The target was a gamma-glutamylcyclotransferase AIG2-like domain-containing protein from Candidatus Naiadarchaeales.

Target sequence: MPKETVYYFSYGTDRTISVLERRIMGPLGKSSLKASICAPFLFWKALGFKTLIPYGILPQGEKIKVNGVLYELTQSQFGRIVADHDKRYPNRWETRAFKVTIEEKHELGENEVTAQAFVLKNDAAVGVTTRELGQSGFVTTRPAL

Starting minibinder sequence: QKENLNEELKLLIRFAKADKLKGLEPYTRFEGKDISVVRLSDNTFRVTVDGVPRIVRDESDLQ

The two are predicted to dock like this:
């Protein structure tokens, strides 16, 4: 059966629902869920600070637990998220499927779903800017090790 | 496995070269090790592996 629904795992600024809704250009209409994935991850560390700032999933490397938010989107809404990322970060991000663990109680269903998340392209290390870090809106979090 | 670690460090160096933000240090875990890189100057980087730093002048210094 073709899916009208796409699960989207967010670890960036669109973990905040108002940011997500701006990017999908409309209300979500559903509750979001706290969730996590296991994936290789790039962080920033400010000089002199011990807090790690999440940046994004690397295409390869040692997997660690990364906390975020799971959204259930239509394919049209997911297309808008992808288009927004491509507009703001040309040639930087791609999407991949991940097994996502739901980290809060919910009525029924599986504790794990397959969801799309953004992954940094192999050769996308160039061109990172102050604006991208600010617009990514990564909340300073400790890695879930 | 040293070659795999060096390739991961080269990725962090490329990130550090592209980073326009002074004071930021890309970091990840790789094969059970904490690795990070900070750009000290245009061609000089401090590479840290499990807290042990060394100075690298170019990613070719990693092999």

Every structure and outcome described here came from computational prediction, judged at the interface, and none was measured.

The first mutant combined L to M at position 12, E to Q at position 25 and T to I at position 28, and was expected to hurt. In the binder's first strand, E25 had paired backbones with target K45, while T28 had hydrogen bonded to the backbone of target F41. L12, in the first helix, had only grazed target L42. The mutant could not be placed reliably, so no single mutation could be blamed.

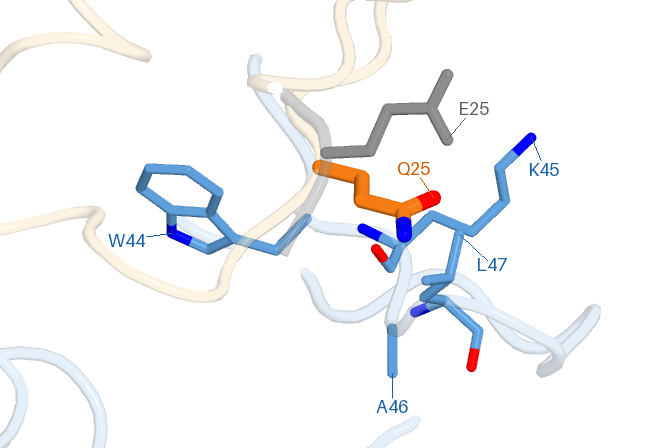
E to Q at position 25, overlaid on the parent pose near target W44, K45, A46 and L47, with the old side chain gray, the new one orange and the target blue. These views use one predicted model apiece and draw its polar contacts as dashes; some don't hold up in repeat predictions, and the text doesn't count them.

L to E at position 21 was expected to enhance affinity greatly. This loop residue had rested against target L133. As a glutamate it packed on target T129 and T130 and hydrogen bonded to both the side chain and backbone of T130, suggesting that a polar group suited these threonines. Binder E8 also gained a hydrogen bond to target Q60, although binder F15 left target Y55. This mutant became the parent sequence.

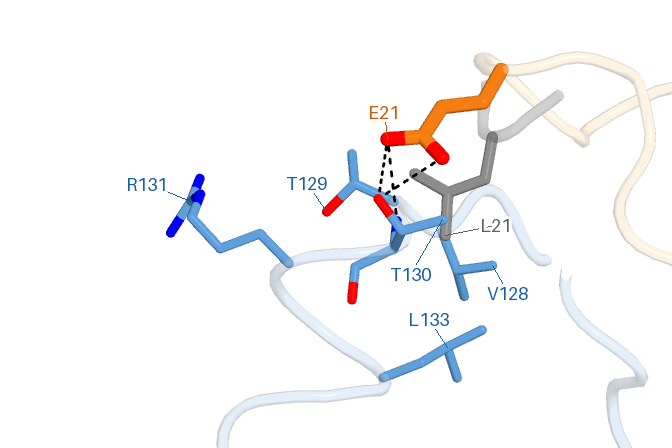
L to E at position 21, beside target T129, T130 and L133.

E to D at position 25 was predicted to be very harmful, and no dependable pose emerged. Binder E25 had lain along target K45. Aspartate keeps the charge but is shorter and less comfortable in a strand, so it may have weakened both the packing and the backbone pairing.

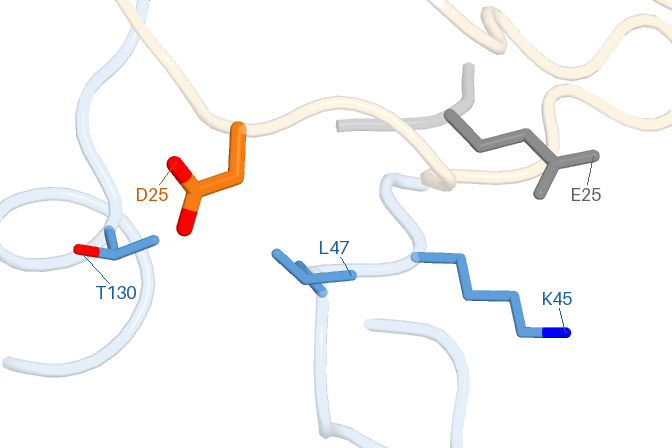
E to D at position 25, overlaid on the parent pose near target K45 and L47.

With R to Y at position 29, the design was far inferior by the score. Binder R29 had packed on target E62 and I64 and formed a salt bridge with E62. A rigid, neutral ring cannot supply that charge pairing, which may be why the model found no convincing placement.

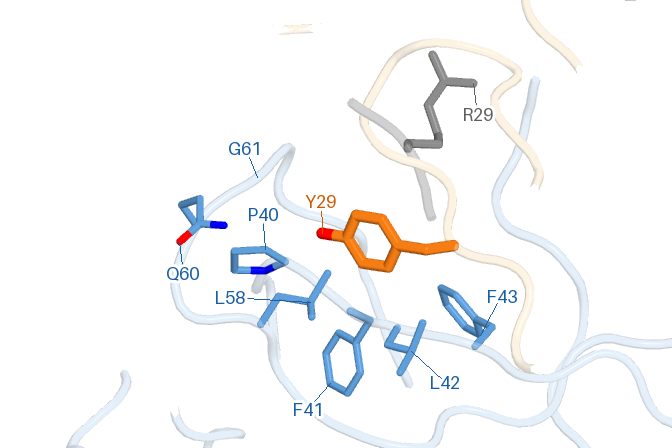
R to Y at position 29, overlaid on the parent pose near target F41, L42, Q60 and G61.

Together, G to W at position 23, E to Y at position 25 and T to I at position 28 were expected to hurt badly, leaving the pose uncertain. Binder G23 had sat just within reach of target K45 and L47, perhaps with little room for tryptophan. The mutant also gave up the glutamate beside target K45 and the hydroxyl near target F41.

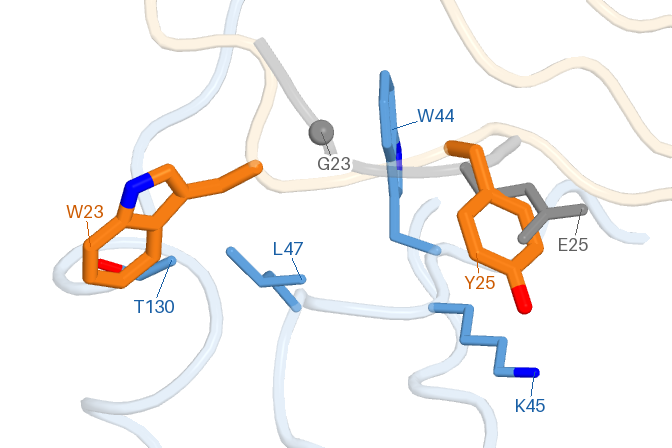
G to W at position 23 and E to Y at position 25, overlaid on the parent pose near target W44, K45 and L47.

The combination of E to F at position 21, E to I at position 25 and P to V at position 26 was predicted to be strongly harmful. Binder P26 had packed on target W44, and the two glutamates had met target T130 and K45. Their greasy replacements could offer no side-chain hydrogen bonds, but without a trustworthy pose the cause stayed open.

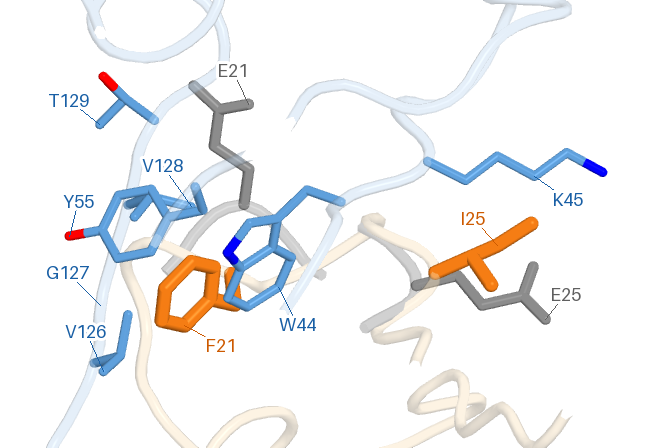
E to F at position 21 and E to I at position 25, overlaid on the parent pose near target K45, V128 and T129.

F to V at position 15 was expected to reduce affinity sharply. From the binder's helix, F15 had reached a hydrophobic patch formed by target L42, L58 and V126. The mutant had no reliable pose, plausibly because valine covers less surface and favors helices less.

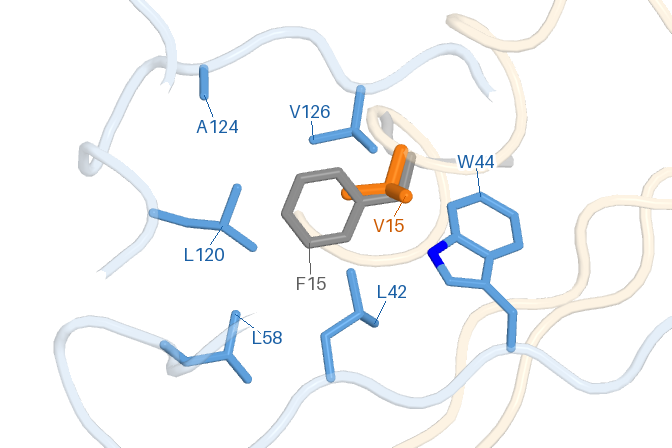
F to V at position 15, overlaid on the parent pose near target L42, L58 and V126.

D to E at position 19, P to L at position 26 and N to D at position 43 were together expected to help greatly. Binder D19 had packed on target W44, whereas the longer E19 hydrogen bonded to target Y55 and formed a salt bridge with target R92. Binder P26 had touched only W44, but L26 spread across target L42, W44 and Y55. Position 43 had no steady contact either way. Binder E25 gained a salt bridge with target K45 and binder L12 settled onto target L42, while binder E21 lost part of its hold on the threonines. The credit could not be divided, and all three mutations entered the parent sequence.

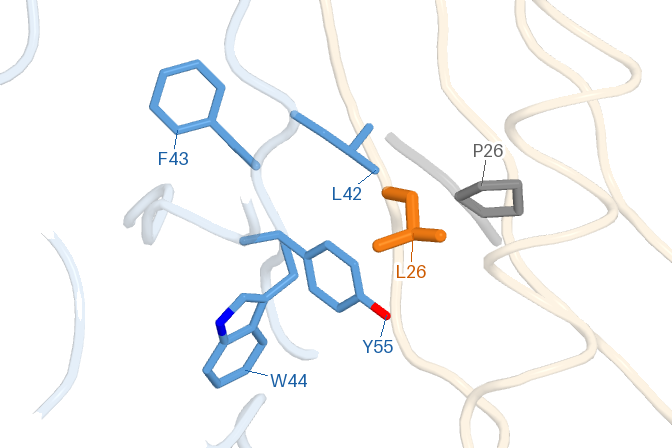
P to L at position 26, beside target L42, W44 and Y55.

A mutant with E to M at position 3 and L to I at position 11 was superior by the score. Binder E3, in a loop, had made no lasting contact, but M3 packed on target Q60. Binder I11 lay against target N122, as the leucine had, and binder F15 regained target Y55. The added packing may explain the gain, and both mutations were carried into the parent sequence.

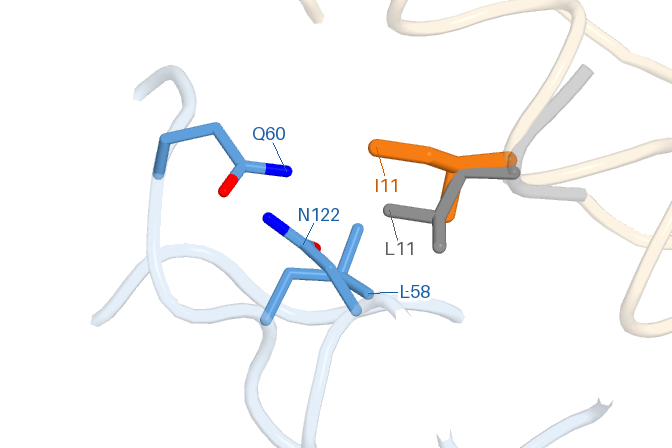
L to I at position 11, beside target L58, Q60 and N122.

L to E at position 12, F to L at position 15 and R to N at position 29 were jointly predicted to be very harmful, with no credible pose. Binder L12 had packed on target L42, and binder F15 on target L42, Y55, L120, A124 and A125. The mutant brought a charge to this greasy patch, shrank the side chain covering it and removed the positive partner of target E62, and any of these might have mattered.

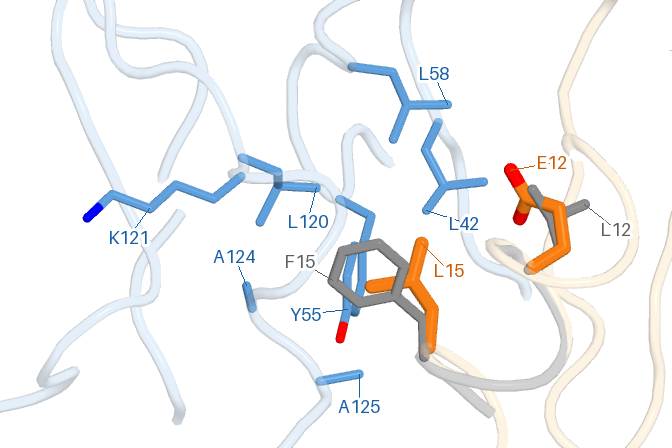
F to L at position 15 and L to E at position 12, overlaid on the parent pose near target L42, Y55 and L120.

E to Q at position 19 was expected to reduce affinity substantially. Binder Q19 abandoned target Y55 and R92 and hydrogen bonded to the backbone of target V128 instead, and binder F15 lost target Y55 and A125. Since glutamine is nearly the same size as glutamate, the negative charge appeared important for holding this side chain by R92.

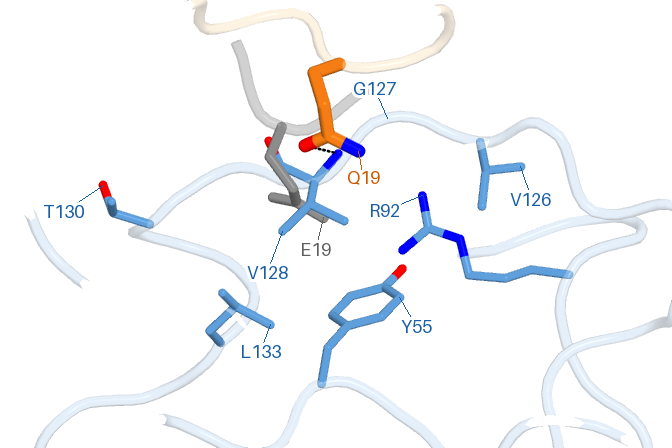
E to Q at position 19, with target Y55, R92 and V128.

A to S at position 18, E to D at position 19 and R to N at position 29 gave a mutant far inferior by the score. Binder S18 kept the alanine's contact with target A125 and added V128, but the pose shifted. Binder D19 met neither target Y55 nor R92, suggesting that charge without length was insufficient. Binder N29 only brushed target E62, losing the salt bridge and backbone hydrogen bond.

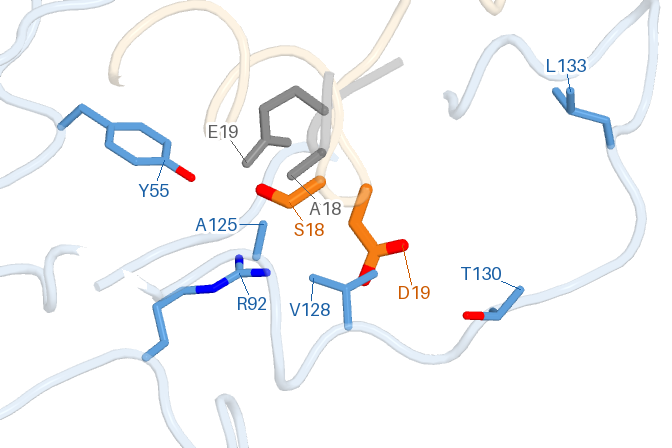
E to D at position 19 and A to S at position 18, with target Y55, R92, A125 and V128.

Combining L to F at position 12, E to Q at position 21 and T to W at position 28 was expected to hurt severely, and the placement became unreliable. Binder E21 no longer had a steady contact in the parent sequence. Binder L12 and T28, however, both touched target L42, where two larger rings may have crowded each other, and the threonine hydroxyl near target F41 was gone.

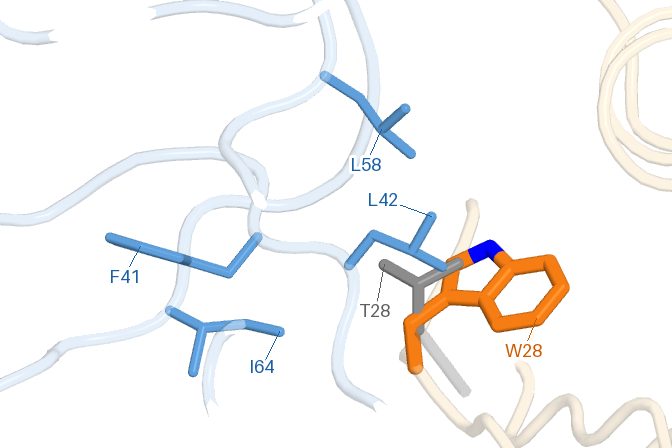
T to W at position 28, overlaid on the parent pose near target F41, L42 and L58.

F to V at position 15 with E to N at position 19 was predicted to be harmful. This time binder V15 held on to target L42 and Y55, but it fell short of L120, A124 and A125. Binder N19 lost target Y55 and R92 and only skimmed W44 and L133. The contacts did not explain why the penalty was milder than for the earlier single mutations at these positions.

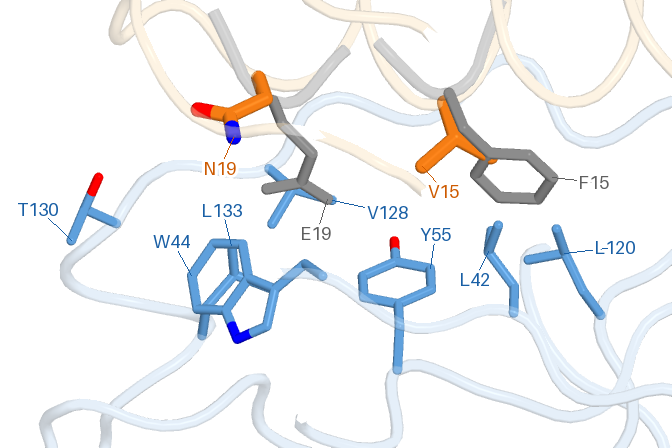
F to V at position 15 and E to N at position 19, with target L42, W44, Y55 and L120.

A large reduction in affinity was expected from E to Q at position 8, L to W at position 12 and R to W at position 14. Binder Q8 lost the hydrogen bond to target Q60. Binder W12 stayed on target L42, and W14 packed on target A125 and V128, where the arginine had hardly reached A125. Yet the pose moved, and binder E19 and L26 both lost target Y55, so the extra bulk may have displaced the helix.

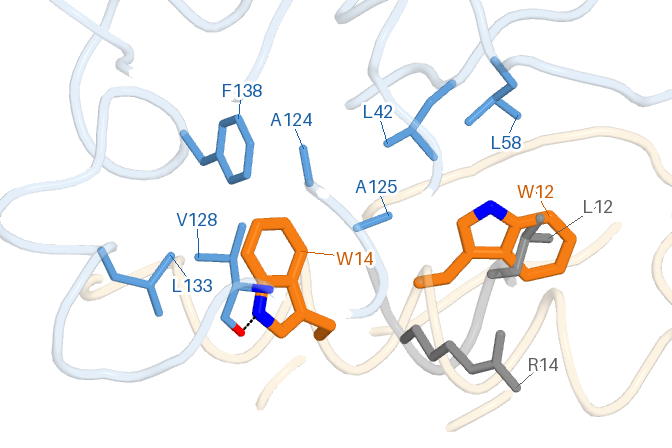
R to W at position 14 and L to W at position 12, with target L42, A125 and V128.

A to N at position 18 was predicted to be harmless, though no improvement. The binder residue traded packing on target A125 for V126, and binder E21 gained a salt bridge with target R142. The site seemed to tolerate a small polar group, but the parent sequence was kept.

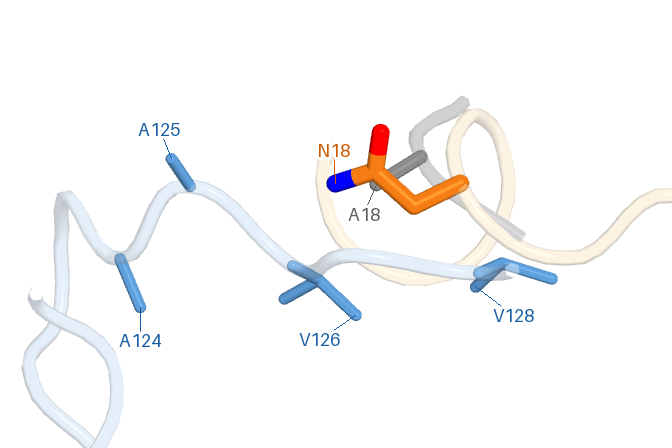
A to N at position 18, beside target A124, A125, V126 and V128.

The best design had a confidently modelled interface and was far superior to the start by the score. It carried E to M at position 3, L to I at position 11, D to E at position 19, L to E at position 21, P to L at position 26 and N to D at position 43.

Final sequence: QKMNLNEELKILIRFAKAEKEKGLELYTRFEGKDISVVRLSDDTFRVTVDGVPRIVRDESDLQ

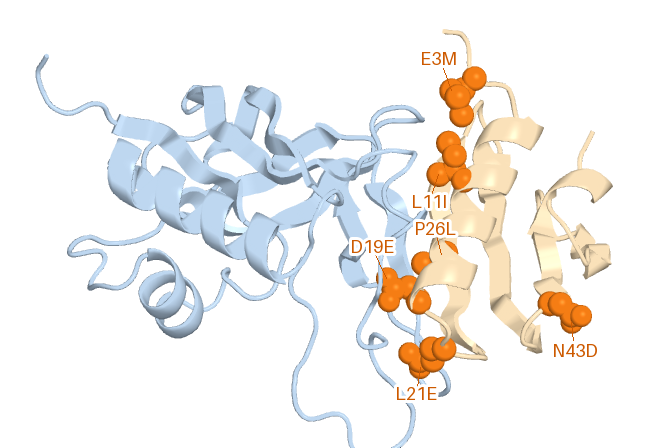
The final complex, with the target pale blue, the binder pale orange and the side chains that differ from the start as orange spheres.

Overall, the predictions favored a binder strand paired with the target's backbone, through E25 to target K45 and Y27 to target F43, with the T28 hydroxyl near target F41. Beside it they favored hydrophobic cover for target L42, W44 and Y55, supplied by an aromatic residue at binder position 15 and leucines at 12, 24 and 26. Long charged side chains surrounded this core, with binder E19 meeting target R92 and Y55, E25 meeting target K45, and R29 meeting target E62. Glutamate was also preferred to leucine at binder position 21, although its contacts did not persist. The predictions disfavored shortening or neutralizing the charged residues at 19, 25 and 29 and shrinking F15. Mutants with bulky rings at 12, 14, 23 or 28 also fared poorly, though those mutations were only tested in combinations.